Researcher: The target is preprotein translocase subunit SecB from Shewanella sp. c952: MDRAGGNWNPQINLDLQTGVTELSPEIQEVVLTVTVSAKQGEKTAFLVEVKQAGVFLLRNLSEEDTKRAFGAICPNVLFPYARAQVSHLVTQGGFPQLLLPPVNFDALFAANANQSSPDAPGNPQPN

The starting nanobody, numbered sequentially, is: QVQLQESGGGLVQAGGSLRLSCAASGRTRSILEMGWFRQAPGKEREFVATILLLNGEPYYTDSVKGRFTISRDNAKNTVYLQMNSLKPDDTAVYYCAASPWFNYNPDNAGEMDYWGQGTQVTVSS

Co-folded model of the target and the binder:
């Protein structure tokens, strides 16, 4: 928690993505990917990517409710673990502690559902 | 495992219409986005349209806006591409694609993981 060579005031950019792999009709692996970059001025101070996976049993849900679980419920469960790992990696990198604020995946899911998207999706760089 | 099956391609005169269909089968519960890409001879594959399966929100490349409409039938795990006012420049192999990823940052569209075999669309003048 030492001063890191002056005034530490980074711009934090947070990218979030949820992916699903069906293991069986009722069992899915859900992966929350959290990508955090910190920029101070035009320099990138760090980039951290955490992929937090979990295996979920989903029963007696409509198809619509199952997809809402993937978009909100499952990532809400996974995020505290991903947040802890981000904090650990940033501190191990020698930067001041970064604790991501709580993320409301229900609100993000709803906002994405109601907002206009870019005219064309790009192809993000493959992992 | 997910399989995608396209249908509805063919030969049509300029100004005509075609409707493409893509049915998903297998482990479809994990599919969160579906869409269409196309590849003309000698060109790279390009994005045409996608639809988010959770809410039905569509996205289109500029050259097809107002002419093409993507839609879904979740009960059948099927997406459709209605192509109107077709031009010779629309001639290509059209591929259905699907993604198990939901991107909360819309400016960073996801990568497609599953691909169909493609269906030929030929627009004659």
């Amino acid at each position: 928690m030492d001063r890191a060579g002056g005034n530490w005031n980074p711009q934090i950019n947070l990218d979030l993505q949820t992916g699903v792999t069906e293991l069986s009709p009722e069992i899915q692996e859900v992966v929350l990917t959290v990508t955090v970059s910190a920029k101070q001025g035009e320099k990138t101070a760090f980039l951290v990517e955490v992929k937090q996976a979990g295996v979920f049993l989903l029963r007696n849900l409509s198809e619509e409710d199952t997809k809402r679980a993937f978009g909100a419920i499952c990532p809400n469960v996974l995020f505290p673990y991903a947040r802890a790992q981000v904090s650990h990696l940033v501190t191990q990198g020698g930067f001041p502690q970064l604790l991501l604020p709580p993320v409301n995946f229900d609100a993000l899911f709803a906002a994405n559902a109601n907002q206009s998207s870019p005219d064309a999706p790009g192809n993000p760089q493959p992992n | 495992q997910v399989q995608l099956q396209e249908s509805g391609g063919g030969l049509v005169q300029a100004g005509g219409s075609l409707r493409l269909s893509c049915a998903a089968s297998g482990r479809t519960r994990s599919i969160l986005e579906m869409g269409w890409f196309r590849q003309a001879p000698g060109k790279e594959r390009e994005f045409v349209a996608t639809i988010l399966l959770l809410n039905g929100e569509p996205y289109y490349t500029d050259s097809v806006k107002g002419r093409f409409t993507i839609s879904r039938d979740n009960a059948k795990n099927t997406v459709y591409l209605q192509m109107n006012s077709l031009k010779p420049d629309d001639t290509a192999v059209y591929y259905c694609a699907a993604s198990p990823w939901f991107n909360y940052n819309p400016d960073n569209a996801g990568e497609m993981d599953y691909w169909g075999q493609g269906t030929q669309v030929t627009v004659s003048s």

Modeller: All structures and binding outcomes here are computed predictions, not measurements.

Researcher: In the nanobody's CDR3, Asn103 grazes target Leu16, Gln17 and Asn112, while Gly110 has no consistent contact. Does Asn103→Leu/Gly110→Phe improve binding?

Modeller: No, the prediction is a regression, with no reliable pose. Two new hydrophobic side chains may lack anywhere to bury themselves, but their effects can't be separated.

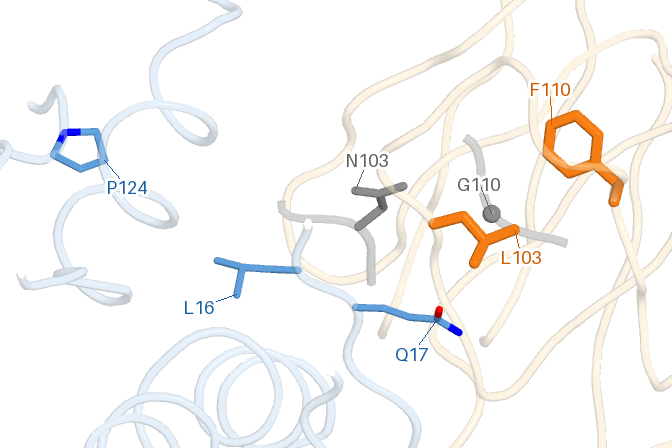
Asn103→Leu/Gly110→Phe with target Leu16, Gln17 and Pro124, showing old side chains in gray, new ones in orange and target residues in blue. Dashes in these pictures mark polar contacts in a single prediction; a bond that most other predictions lack is treated as absent in the text.

Researcher: Phe102 in CDR3 makes a backbone-to-backbone hydrogen bond with target Thr18 and rests against target Phe109 and Asn112. What would you expect from Phe102→Trp?

Modeller: Expect weaker binding. The nanobody's placement becomes uncertain, perhaps because the larger ring fits poorly between the target's strand and helix.

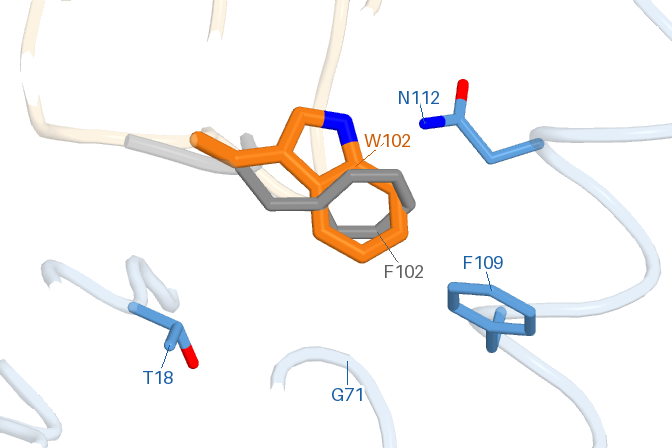
Phe102→Trp with target Thr18, Gly71, Phe109 and Asn112.

Researcher: Ser30 in CDR1 touches target Val20 and Thr21. Tyr104 in CDR3 lies against target Leu16 to Thr18, Gly71, Phe105 and Leu108, hydrogen-bonding to Thr18 and the backbones of Leu16 and Gly71. Does Ser30→Leu/Tyr104→Glu undermine what the parent does well?

Modeller: Yes, it is predicted to, and no clear pose emerges. Replacing a well-packed ring with a charge is the likelier cause, though the leucine could contribute.

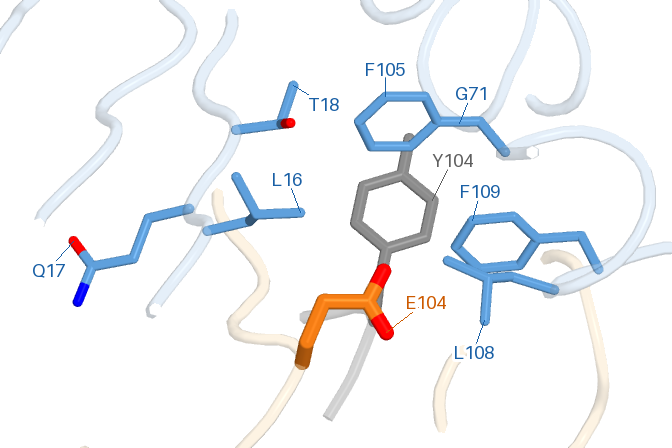
Tyr104→Glu with target Leu16, Thr18, Gly71, Phe105 and Leu108.

Researcher: Leu32 in CDR1 leans on target Val20. Would Leu32→Ile lose grip?

Modeller: Yes, its predicted grip loosens, leaving no dependable pose. Both residues are hydrophobic and equal in size, so branching next to the backbone may be the problem.

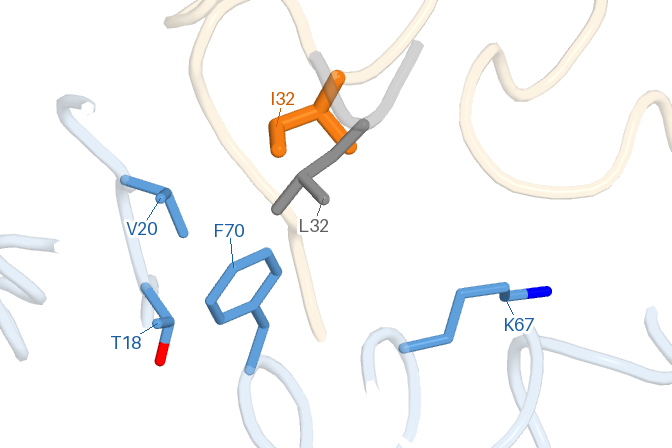
Leu32→Ile with target Thr18, Val20, Lys67 and Phe70.

Researcher: Back to Gly110, which has no regular partner on the target. Does Gly110→Asp improve affinity?

Modeller: No, predicted affinity is steady, so the parent stays. The pose moves, but aspartate finds no lasting contact either, which probably explains the result.

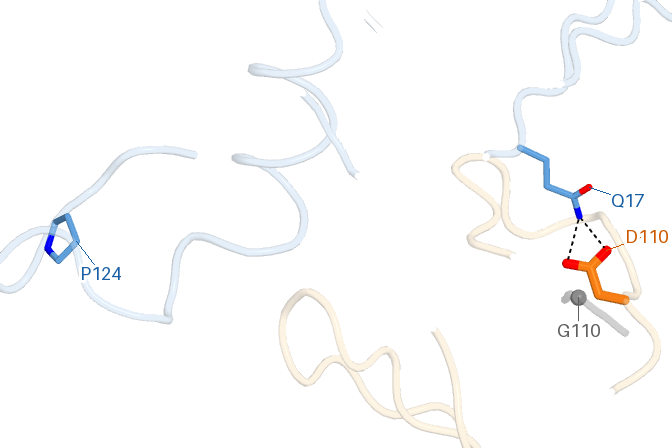
Gly110→Asp with target Gln17 and Pro124.

Researcher: Arg29 in CDR1 hydrogen-bonds to target Glu22 and Pro25 and lies against target Thr66 and Phe70. Asn55 in CDR2 touches target Ala113. What's the outcome of Arg29→Ser/Asn55→His?

Modeller: A reduction in predicted binding, without a trustworthy pose. Serine probably can't span arginine's contacts, but either mutation could be responsible.

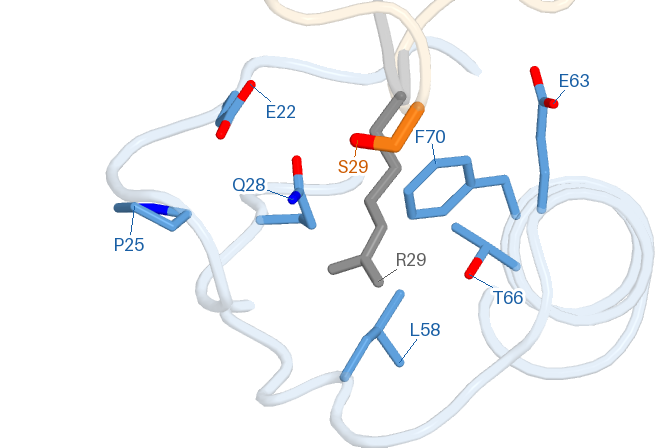
Arg29→Ser with target Glu22, Pro25, Thr66 and Phe70.

Researcher: The nanobody's Phe102 and Tyr104 pair with the target's strand and reach its helical Phe109 and Phe105, respectively. Is Phe102→Leu/Tyr104→Arg an improvement?

Modeller: No, it is a computed regression with uncertain placement. Removing both rings and bringing a charge to a largely hydrophobic patch likely spoils the packing, though each mutation's share is unknown.

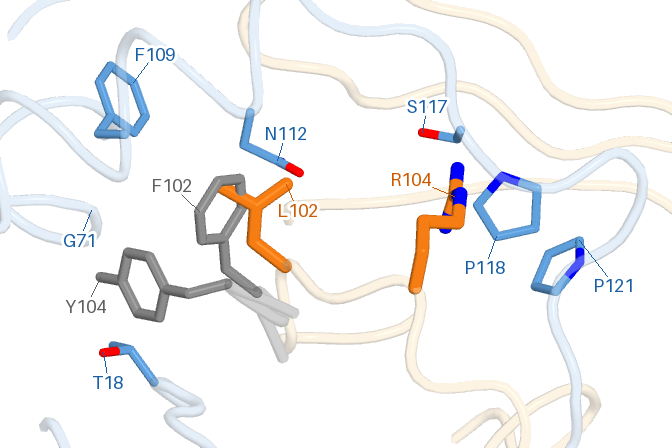
Phe102→Leu/Tyr104→Arg laid onto the parent's pose, with target Thr18, Gly71, Phe109 and Asn112.

Researcher: What would you expect from Gly110→Glu, a longer acid at that unengaged CDR3 position?

Modeller: Expect roughly unchanged binding, so it isn't kept. Glutamate also finds no stable partner. The pose shifts: nanobody Leu53 and Phe102 gain packing on target Lys67 and Thr18, while contacts with target Thr21, Gly71 and Ala113 are lost. These changes may cancel.

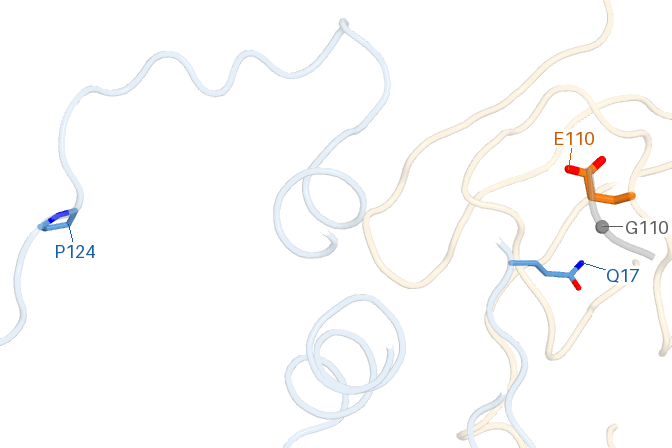
Gly110→Glu with target Gln17 and Pro124.

Researcher: Tyr59 in CDR2 makes no sustained target contact. Would Tyr59→Pro loosen the grip?

Modeller: Yes, the modelled grip loosens and the pose is unresolved. Contacts don't explain this; proline may distort the backbone supporting CDR2.

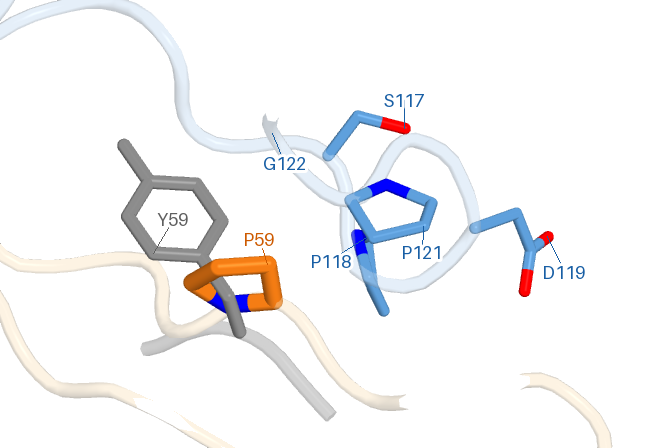
Tyr59→Pro with target Ser117, Pro118 and Asp119.

Researcher: Glu111 in CDR3 also lacks a consistent partner. Does Glu111→Asp raise affinity?

Modeller: No, computed affinity holds level, and the starting nanobody remains the parent. Aspartate keeps the charge and stays unengaged, so shortening probably matters little.

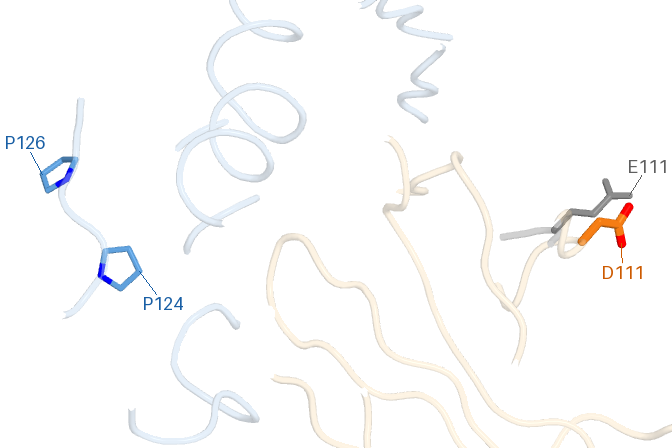
Glu111→Asp with target Pro124 and Pro126.

Researcher: Asn55 in CDR2 sits against target Ala113. What's the binding outcome of Asn55→Leu?

Modeller: A predicted reduction, with no convincing pose. That modest contact hardly explains it, but asparagine may support a loop turn that suits leucine less well.

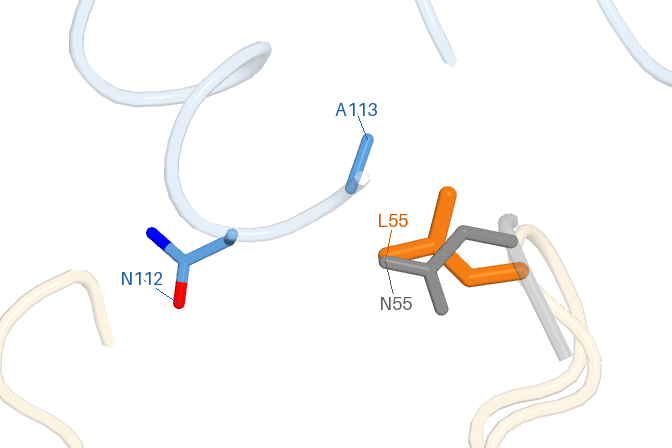
Asn55→Leu with target Asn112 and Ala113.

Researcher: Glu57 in CDR2 only brushes target Ala113, Gln115 and Ser116. Does Glu57→Arg improve binding?

Modeller: Yes, it is a predicted improvement and becomes the parent. Arginine lies against target Gln115 and hydrogen-bonds to it, although nanobody Arg29 leaves target Phe70. Longer reach and hydrogen-bond donors probably suit this polar target loop.

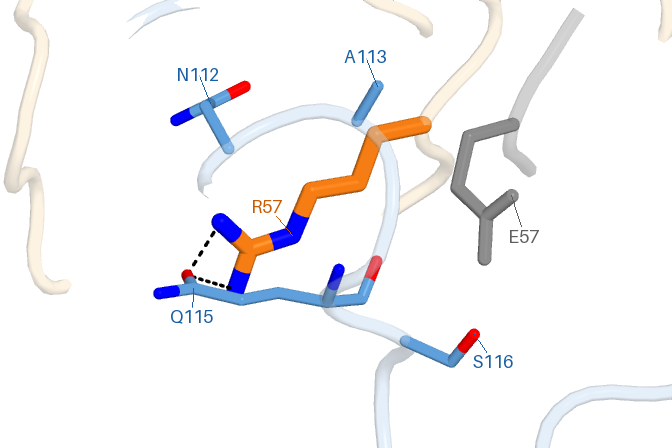
Glu57→Arg with target Asn112, Ala113, Gln115 and Ser116.

Researcher: Arg27 in CDR1 rests on target Glu22 and hydrogen-bonds to the backbone there and at Leu23. Leu53 in CDR2 skims target Lys67. Does Arg27→Ser/Leu53→Phe undermine the new parent?

Modeller: Yes, predicted binding suffers. Phe53 packs against target Lys67, but Ser27 scarcely reaches target Glu22. The pose moves, breaking nanobody Arg29's salt bridge to target Glu63, Leu32's packing on target Val20 and Arg57's bond to target Gln115. The losses seem to outweigh the gain, whichever mutation drives them.

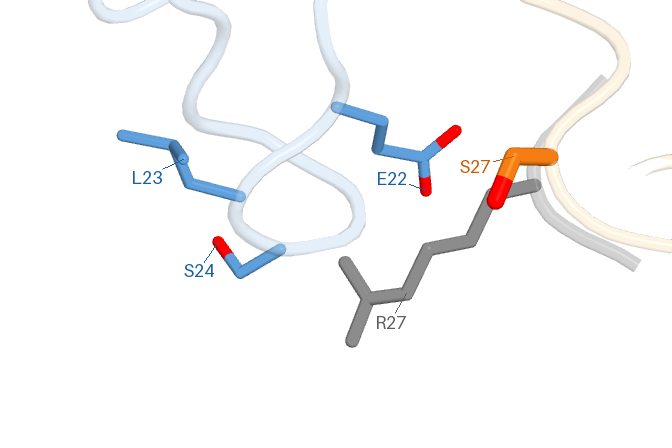
Arg27→Ser with target Glu22, Leu23 and Ser24.

Researcher: The parent's Arg29 has that salt bridge, bonds to the backbone of target Pro25 and uses its own backbone to bond to target Glu22. What would you expect from Arg29→Ser alone?

Modeller: Expect much weaker binding, with no credible pose. Arginine's long, charged side chain probably anchors CDR1 at sites serine cannot reach.

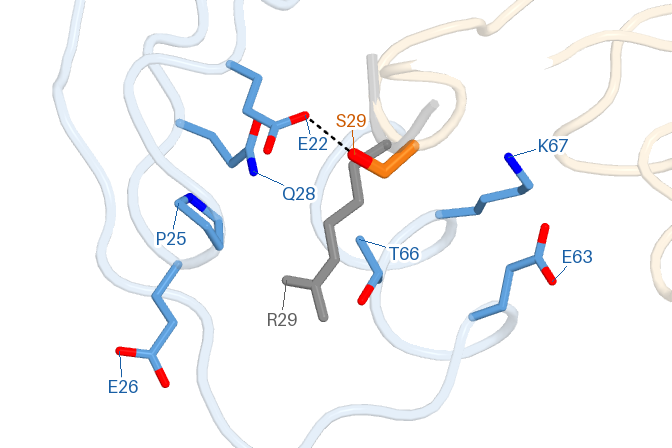
Arg29→Ser with target Glu22, Pro25, Glu63 and Thr66.

Researcher: Leu54 in CDR2 contacts target Lys67 and Phe109, both in helices. Would Leu54→Ile lose grip?

Modeller: No, its predicted grip tightens, and it joins Arg57 in the parent. Isoleucine keeps both contacts and adds target Gly71. Nanobody Phe102 gains packing on target Thr18 and Gly71, and framework Arg72 forms a salt bridge with target Glu64. Isoleucine's shape may seat the nanobody better against the helices. The Arg29 bridge to target Glu63 and the Arg57 bond to target Gln115 disappear, so neither seems essential.

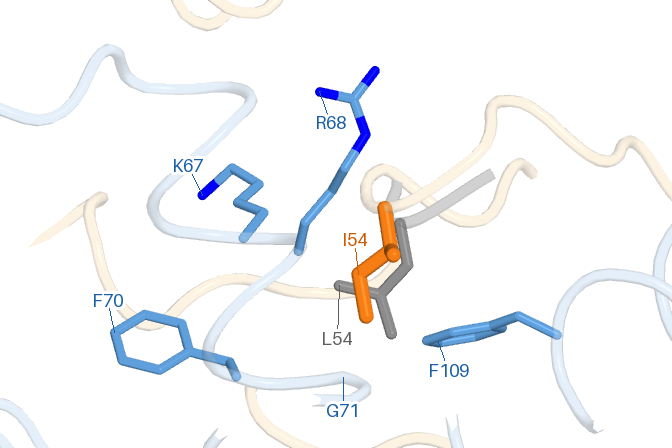
Leu54→Ile with target Lys67, Arg68, Gly71 and Phe109.

Researcher: The nanobody's Phe102 now nestles among target Thr18, Gly71 and Phe109. Does Phe102→Asn improve affinity?

Modeller: No, predicted affinity drops sharply. The backbone bond to target Thr18 survives, but the ring's packing is gone. The pose shifts, and nanobody Tyr104 loses its bond to target Thr18 and its packing on Gly71. Since tryptophan also fares worse, this site appears to need both phenylalanine's hydrophobicity and its size.

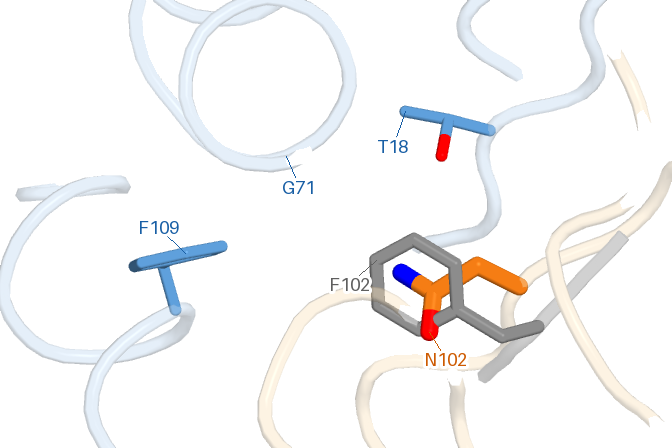
Phe102→Asn with target Thr18, Gly71 and Phe109.

Researcher: In this parent, Arg57 hydrogen-bonds to target Asn112 and lies against it and target Ser116. What's the outcome of Arg57→Leu?

Modeller: A reduction in computed binding. Leucine only grazes target Asn112 and Ala113. Nanobody Asn74 and Asn105 gain contacts with target Glu64 and Leu16, but nanobody Phe102 and Tyr104 stop packing against target Gly71. Like the original glutamate, leucine lacks arginine's reach and side-chain donors, which may be why both do less well.

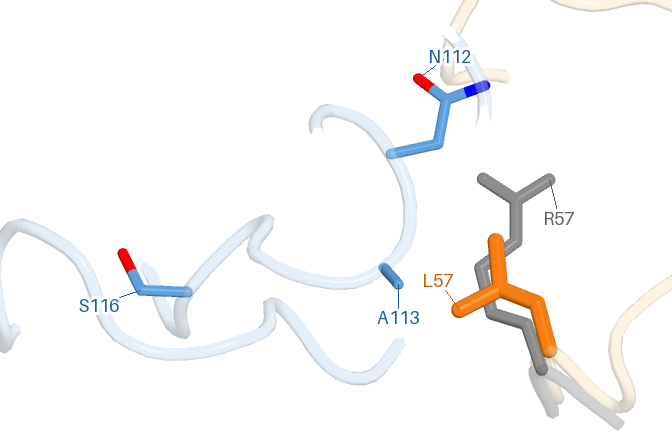
Arg57→Leu with target Asn112, Ala113 and Ser116.

Researcher: In CDR1, Ser30 touches target Val20, and Ile31's backbone hydrogen-bonds to target Lys67. Is Ser30→Thr/Ile31→Leu an improvement?

Modeller: Yes, a predicted improvement, and both are kept. Thr30 touches target Glu22 as well as Val20, while Leu31 retains the backbone bond. Nanobody Asn103 and Asn108 gain hydrogen bonds to target Asp15, though nanobody Arg27 and Tyr104 lose packing on target Glu22 and Gly71. Threonine's extra methyl may fit the strand more snugly, but the credit belongs to the pair.

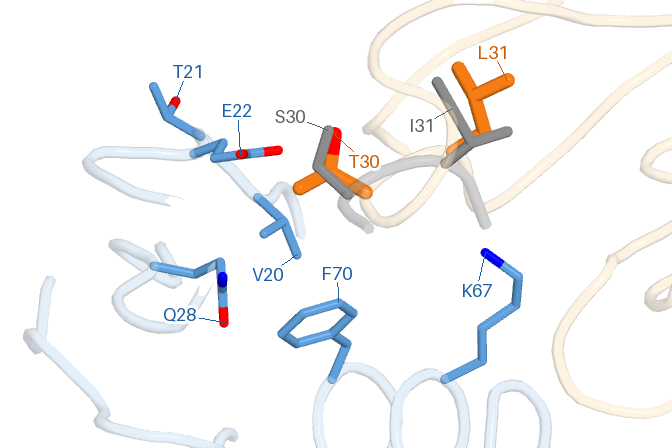
Ser30→Thr/Ile31→Leu with target Val20, Glu22, Lys67 and Phe70.

Researcher: Which design is best overall?

Modeller: Ser30→Thr/Ile31→Leu/Leu54→Ile/Glu57→Arg, which has a confidently modelled interface and is predicted to bind far better than the start: QVQLQESGGGLVQAGGSLRLSCAASGRTRTLLEMGWFRQAPGKEREFVATILLINGRPYYTDSVKGRFTISRDNAKNTVYLQMNSLKPDDTAVYYCAASPWFNYNPDNAGEMDYWGQGTQVTVSS

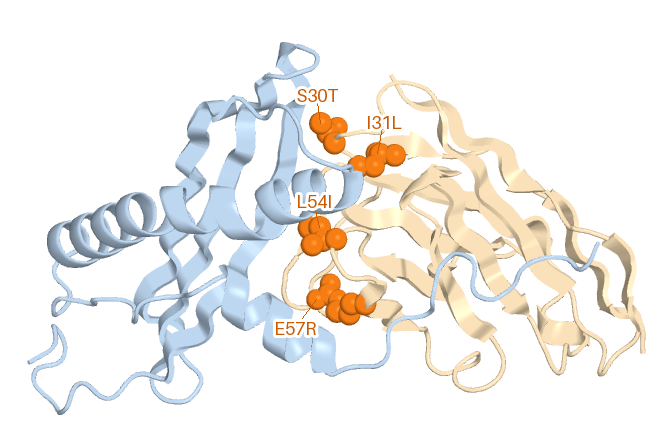
The whole final complex, with the target in pale blue, the nanobody in pale orange and side chains that differ from the start as orange spheres.

Researcher: What does this target want from a binder?

Modeller: The predictions favor a CDR3 that pairs its backbone with the target's strand, with Pro100, Phe102 and Tyr104 meeting target Val20, Thr18 and Leu16, and nanobody Trp101 lying alongside. Phenylalanine at 102 and tyrosine at 104 cover the hydrophobic patch around target Phe105, Leu108 and Phe109, although Tyr104 is never mutated alone. Nanobody Asn103 and Asn108 supply donors for target Asp15.

In CDR1, they favor arginine at 29, leucine at 32 against target Val20, and Thr30 together with Leu31. In CDR2, they favor isoleucine at 54 between target Lys67 and Phe109, asparagine at 55 and arginine at 57. Arg57 has no persistent contact in the final complex, so its role there is less certain.

They argue against a larger ring or a small polar residue at 102, shortening Arg29 to serine, leucine at 55 or 57, and proline at 59. Acidic substitutions at 110 and 111 bring no predicted gain. Even similar side chains need judging site by site: leucine to isoleucine helps predicted binding at 54 and hurts it at 32.